An aspartate in a loop of the target sits right beside a hydrophobic stretch of strands, putting a charge at the edge of an otherwise greasy patch. The target is a DUF5640 domain-containing protein from Planococcaceae (possibly just one domain of it), and the binder is a 68-residue minibinder. None of these binders has been made or tested, so structures and binding effects alike are predictions.

Target: MKWMRVLPIVLLTFLLAACGDSQLNLEGEWDANGSDGVAGSFDFKNNDLLTMDFGAMKFSYEWEVKGNQLHIVDKKDGEVKRDYFYEIEQHDKENITLYELDEDGKRVEGATIKLSK

Starting binder: SLEEIEEEAEEIVEEYEEEIEELVDEYIKENGLPPTALLRLYMVEMVKPALYQILMFIALQEQAQNNQ

Computed backbone of the complex, before any changes:
């Protein structure tokens, strides 16, 4: 019975290690700089709302993270109008690069967004 | 009423959104701009309120003429 009590601790440690290594915390406001020259402020709110602020223009989309992928969704009446997928590379707590993904899940060459705090 | 005009303008912008996307894609291609999702999204979202304002202007002009 003693080893059965160690198993939950080991499993929990393994889960924390996996989440910790990929502990993606996009929440909050980031300075966003796209490889295309578009720059602004992205605010990832914990109610699934992403606000993109470009100064004169400000837009909101739904967002979610699954694994190391960011999914940004524009819905109308519960139907997806447009969506975009990015692969997330976290360099540190204050620096992330988003790599645009194509339909096959491959990075689009030269299409990135750098997020910094 | 103003509310009805606003709702109609929003519906028209939505009806033409696919055409707006096509025009944006063509502009990006013809001007050698980076064909990224972010630039496309930025440009589409810039055009939509401009179209809305044009539609509002037209509808309010028609309402003013009918009230003469």
């Amino acid at each position: 019975m003693k080893w059965m009590r160690v198993l939950p601790i080991v499993l929990l440690t393994f889960l924390l290690a996996a989440c910790g290594d990929s502990q993606l915390n996009l929440e909050g406001e980031w300075d966003a700089n796209g490889s295309d020259g578009v720059a602004g402020s992205f605010d990832f709110k914990n109610n699934d709302l992403l606000t993109m602020d470009f100064g004169a223009m400000k837009f909101s989309y739904e967002w979610e993270v699954k694994g190391n992928q960011l999914h940004i969704v524009d819905k109308k009446d519960g139907e997806v109008k447009r969506d975009y997928f990015y692969e997330i590379e976290q360099h540190d707590k204050e620096n992330i690069t988003l790599y645009e993904l194509d339909e096959d899940g491959k990075r689009v060459e030269g299409a990135t967004i750098k997020l910094s705090k | 009423s103003l509310e009805e005009i606003e709702e109609e303008a929003e519906e028209i912008v939505e009806e033409y959104e696919e055409e707006i996307e096509e025009l944006v894609d063509e502009y990006i291609k013809e001007n050698g701009l980076p064909p990224t999702a972010l630039l496309r999204l930025y440009m589409v979202e810039m055009v939509k309120p401009a179209l809305y304002q044009i539609l509002m202007f037209i509808a309010l002009q028609e309402q003013a003429q009918n009230n003469q």

That aspartate is target D36, which hydrogen bonds to binder T36 and the backbone of binder L39. The binder's second helix lies across target V38, F54, M57, Y61 and Y84, while glutamates on its first helix face target K76, K81 and R82. Every change below is in the binder, and each mutant is compared with the working design, the best one so far.

### Mutant 1: L38I

L38I underperforms in silico. The leucine rests against target V38 and I113. Isoleucine keeps those and adds M52 and F54, but binder L41 loses target Y84 and binder Y42 loses target V38. Branching near the backbone may shift how the helix sits, at its neighbours' expense.

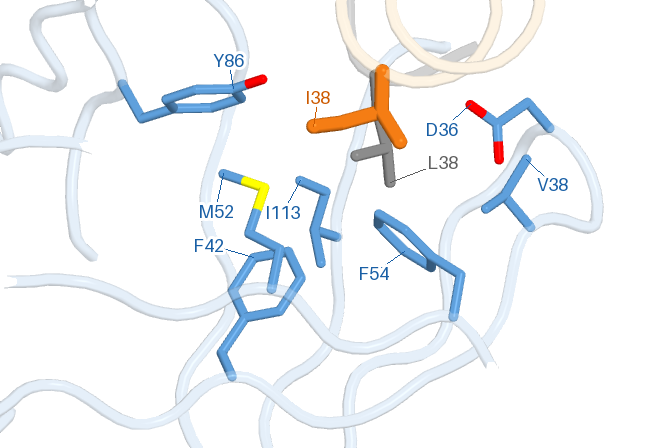
L38I is shown near target V38, M52, F54 and I113, with the old side chain gray, the new one orange and the target blue. Each close-up shows one of several predicted models, with close polar atoms joined by dashes; the text goes by what most predictions agree on, which may be fewer bonds.

### Mutant 2: L38H and K48T

L38H with K48T is a poorer predicted binder. Histidine keeps target V38 and I113 and hydrogen bonds to D36. Threonine removes a positive charge from beside target K81 and R82 but makes no stable contact. A polar ring may suit the greasy patch poorly, though either change could be responsible.

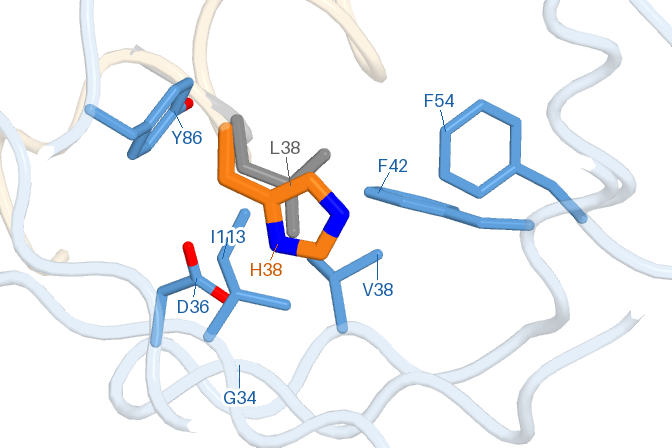
L38H is shown with target D36, V38 and I113.

### Mutant 3: E17V

E17V leaves predicted affinity about level. The glutamate forms salt bridges with target K81 and R82 but also sits near the negative D74. Valine only grazes R82, so lost attraction and relieved repulsion may roughly cancel.

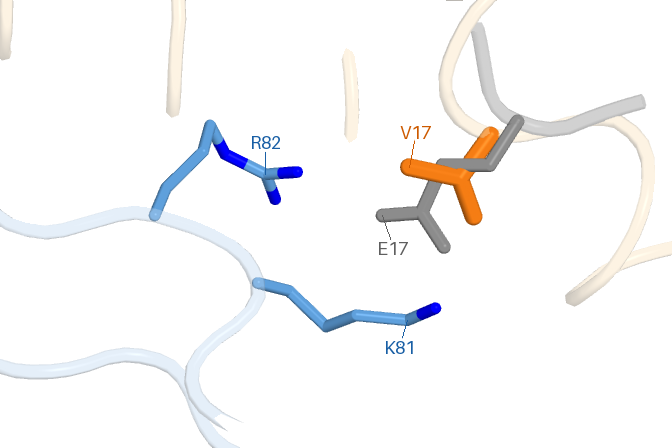
E17V is shown beside target K81 and R82.

### Mutant 4: L38K

The predicted effect of L38K is strongly negative. No reliable binding arrangement emerges, so there are no new contacts to read. The likely problem is burying a charge where leucine meets target V38 and I113.

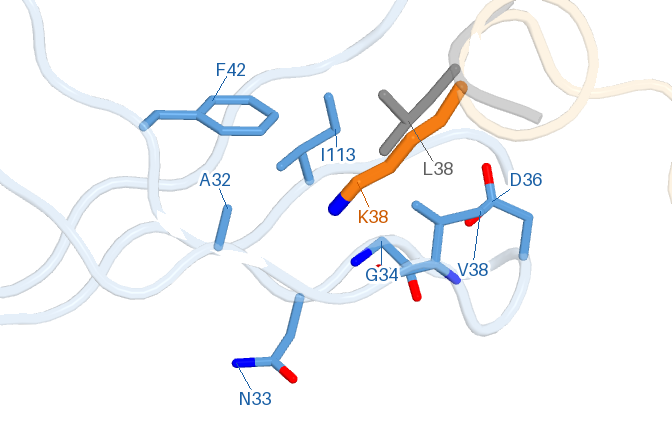
L38K is laid onto the earlier design's pose, near target D36, V38, F42 and I113.

### Mutant 5: E17I and A37I

E17I plus A37I comes out behind in the prediction, and its placement on the target is uncertain. Binder A37 normally nestles against target Y84 and E100, with a backbone hydrogen bond to E100. Since valine is tolerated at 17, crowding at 37 is the likelier culprit, but that is unproven.

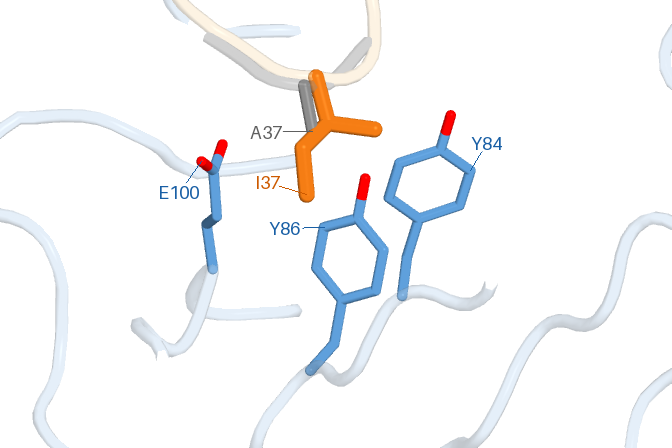
A37I is shown with target Y84, Y86 and E100.

### Mutant 6: M46L

M46L makes little difference in silico. Both side chains lean on target M57, which seems content with either hydrophobic partner.

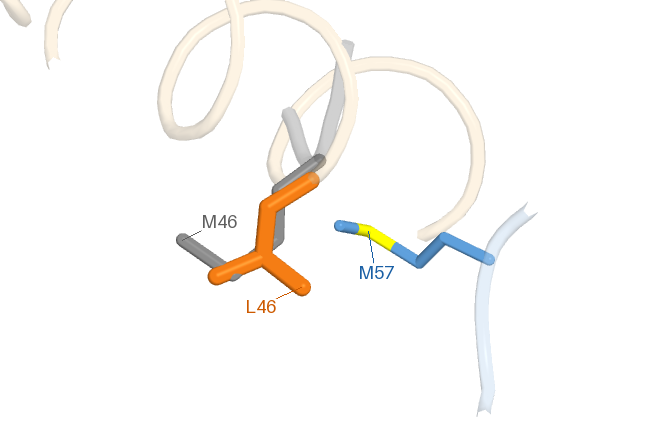
M46L is shown next to target M57.

### Mutant 7: E17D

Predicted affinity is higher with E17D, which joins the working design. Aspartate keeps the salt bridges to target K81 and R82, settles against K81 and is no longer close to D74. The shorter acid probably keeps the attraction with less repulsion, even though binder E45 loses its salt bridge to target R82.

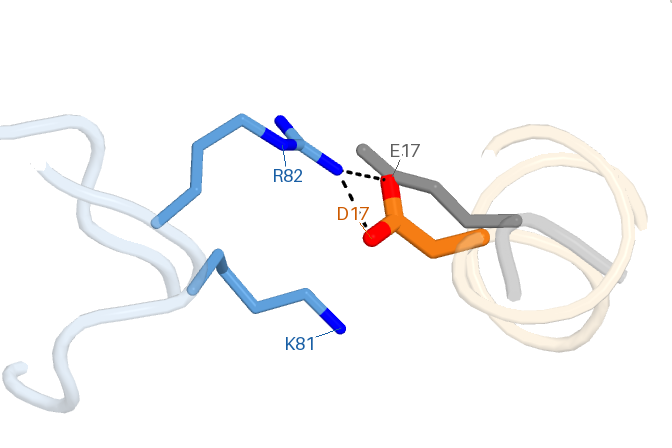
E17D is shown facing target K81 and R82.

### Mutant 8: A37L and L38Y

Together, A37L and L38Y lower predicted affinity. Leucine retains alanine's contacts, while tyrosine spreads onto target G34, D36, F42 and F54 and hydrogen bonds to the A32 backbone. However, binder Y42 loses target M57, and binder E45 no longer lies snugly against target Y61. The added bulk may displace the helix, but the pair cannot be separated.

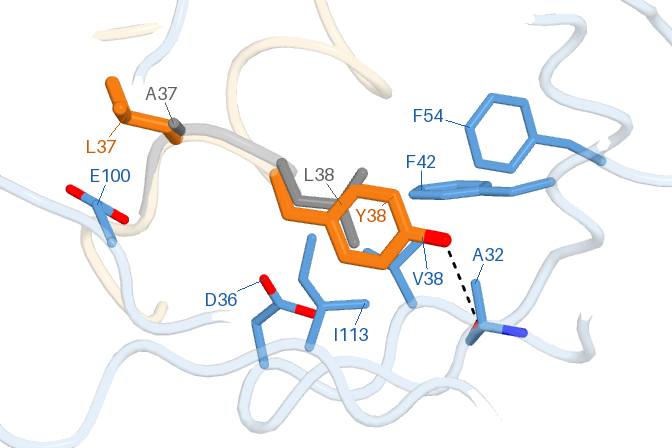
A37L and L38Y are shown among target A32, V38, F42, F54 and E100.

### Mutant 9: A37E and Y42R

A37E with Y42R falls far behind in the prediction, and no dependable complex is modelled. Glutamate would put an acid beside target E100, and arginine would replace the ring covering target V38, F54 and M57 with a charge. Either could plausibly disrupt the interface.

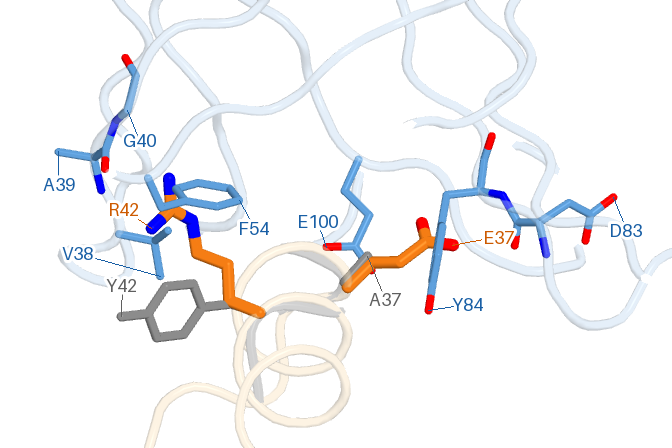
A37E and Y42R are laid onto the earlier design's pose, near target V38, F54, Y84 and E100.

### Mutant 10: L39M

The predicted effect of L39M is neutral. Methionine touches target D36 and V38 as leucine does, and the hydrogen bond to D36 survives, as expected for one made by the backbone.

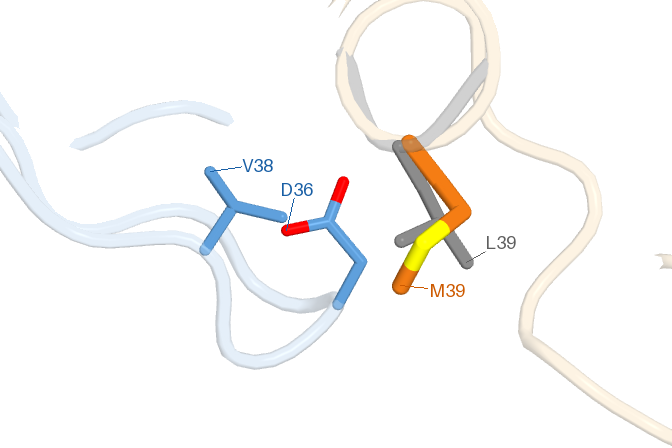
L39M is shown with target D36 and V38.

### Mutant 11: A37N

A37N is a poorer predicted binder. Asparagine keeps alanine's contacts and adds a hydrogen bond to target E100, while binder D17 loses its close fit against target K81. The new bond apparently does not repay fitting a larger, polar group into this spot.

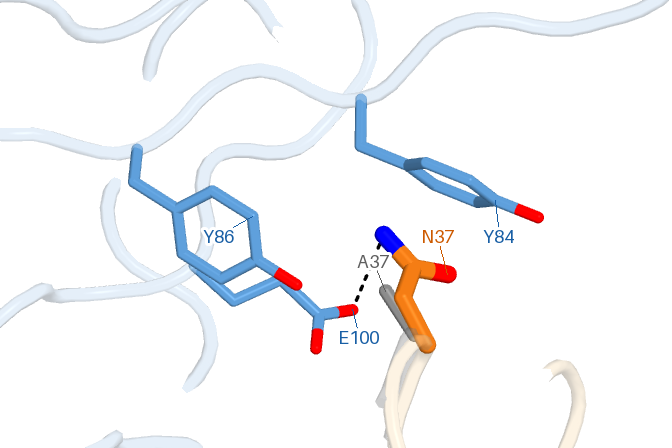
A37N is shown beside target Y84, Y86 and E100.

### Mutant 12: L23F and L38F

L23F with L38F outperforms the working design in silico, and both are carried forward. Position 23 has no lasting target contact before or after. Binder F38 keeps target V38 and I113 and extends to G34, D36, F42 and F54, while binder P49 now meets target M57. A nonpolar ring filling this patch is the natural explanation, although F23 could contribute indirectly.

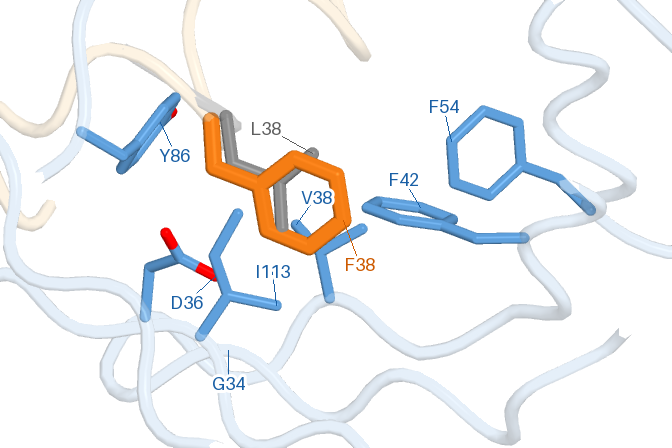
L38F is shown among target G34, D36, V38, F42, F54 and I113.

### Mutant 13: L39M

With phenylalanine now next door, L39M comes out about even in the prediction. Its contacts with target D36 and V38 match leucine's, backbone hydrogen bond included.

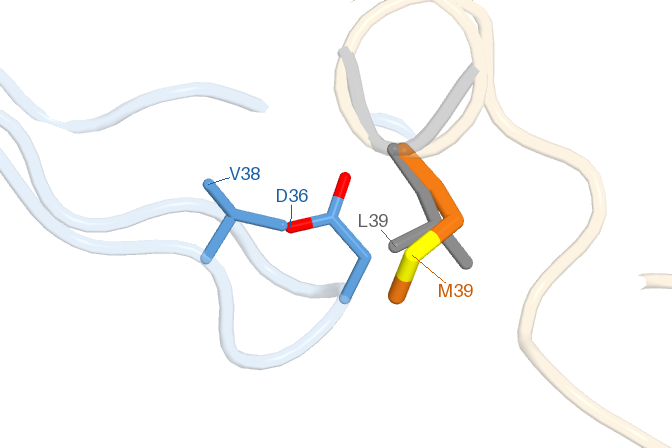
L39M is shown against target D36 and V38.

### Mutant 14: P49T

The predicted effect of P49T is positive, so it enters the working design. Threonine touches target M57 just as proline does. Binder Y42 regains target M57, while binder M46 loses target F59. These contacts do not clearly explain the gain, but proline interrupts a helix's backbone hydrogen bonding, and removing it may help the helix settle.

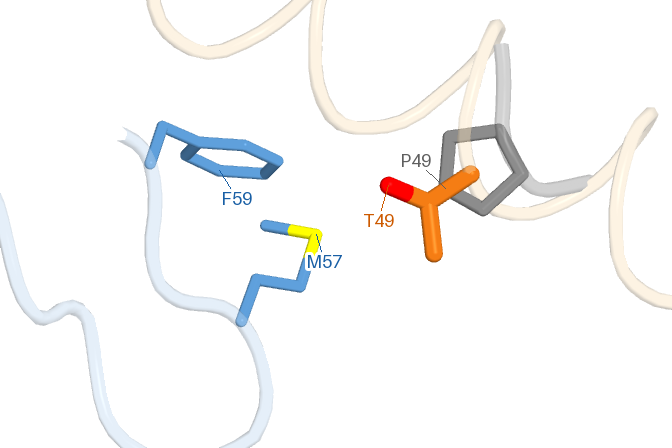
P49T is shown near target M57 and F59.

### Mutant 15: A37Y and F38L

A37Y combined with F38L underperforms in silico. Tyrosine adds target Y86 and a hydrogen bond to the L101 backbone, but leucine gives up target G34, D36 and F54, and binder T49 loses target M57. Both a less filled patch at 38 and crowding at 37 could contribute.

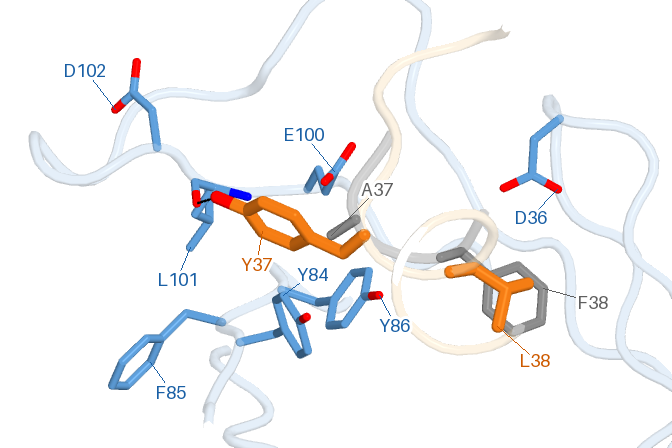
A37Y and F38L are shown with target D36, Y84, Y86, E100 and L101.

### Mutant 16: L39M

In the T49 background, L39M leaves predicted affinity essentially unchanged. Either side chain meets target D36 and V38, so methionine seems to offer nothing extra.

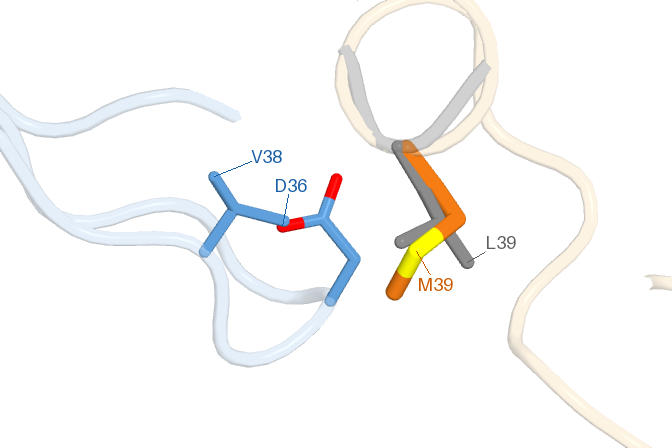
L39M is shown alongside target D36 and V38.

### Mutant 17: Q68N

Q68N has no appreciable predicted effect. This is the binder's last residue, and neither amide stays in contact with the target.

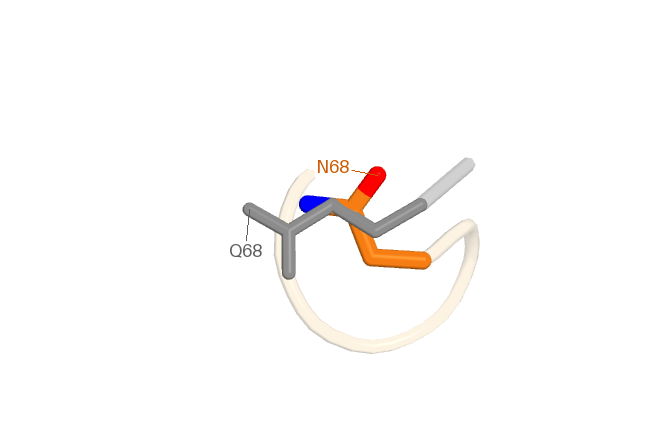
Q68N is shown with no target residue close enough to draw.

### Mutant 18: V44E

V44E comes out behind in the prediction. Valine just brushes target R82, whereas glutamate forms a salt bridge with it. Meanwhile binder D17 trades its R82 bridge for one with target K81, and binder E21 fits less closely against R82. The new acid probably competes for an arginine that already has partners.

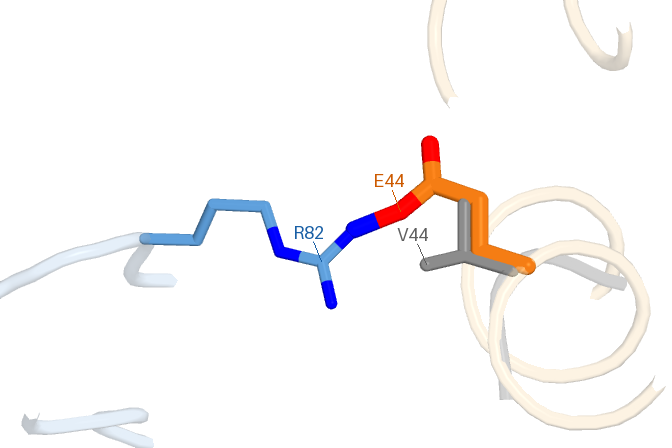
V44E is shown next to target R82.

### The final design

The best design overall is mutant 14, which carries E17D, L23F, L38F and P49T. It is a far better predicted binder than the start, with a confidently modelled interface.

Final binder: SLEEIEEEAEEIVEEYDEEIEEFVDEYIKENGLPPTAFLRLYMVEMVKTALYQILMFIALQEQAQNNQ

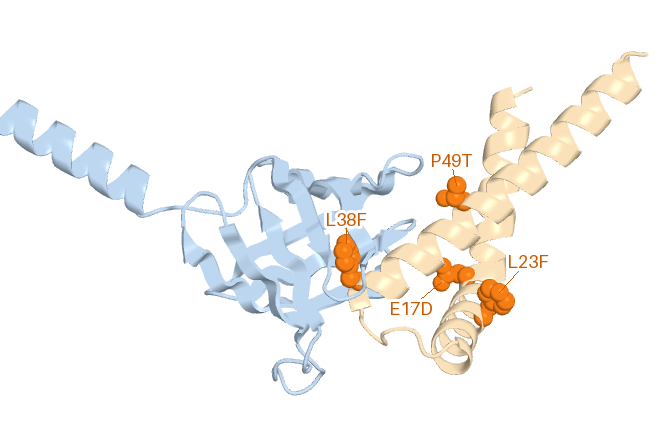
The final complex shows the target in pale blue, the binder in pale orange and the side chains that differ from the start as orange spheres.

### What this target wants

The predictions favor a hydrophobic face on the binder's second helix. Position 38 appears best served by phenylalanine, covering target V38, F42, F54 and I113, though it is only tried together with L23F. Isoleucine and especially lysine there lower predicted affinity. Binder L41 and Y42 cover more of that surface, and positions 39 and 46 accept leucine or methionine. At 49, threonine is preferred to proline.

At 37, the predictions favor alanine against target Y84 and E100. Every mutant with something larger there comes out behind, although only asparagine is tried alone.

Around the edge, the modelled interface keeps hydrogen bonds from binder T36 and the position 39 backbone to target D36, and from binder E45 to target Y61. Target K81 and R82 suit a short acid at binder 17, with binder E21 also pairing with R82. The predictions argue against another acid at 44, charges in the hydrophobic patch, and new polar contacts that come at the cost of the existing fit.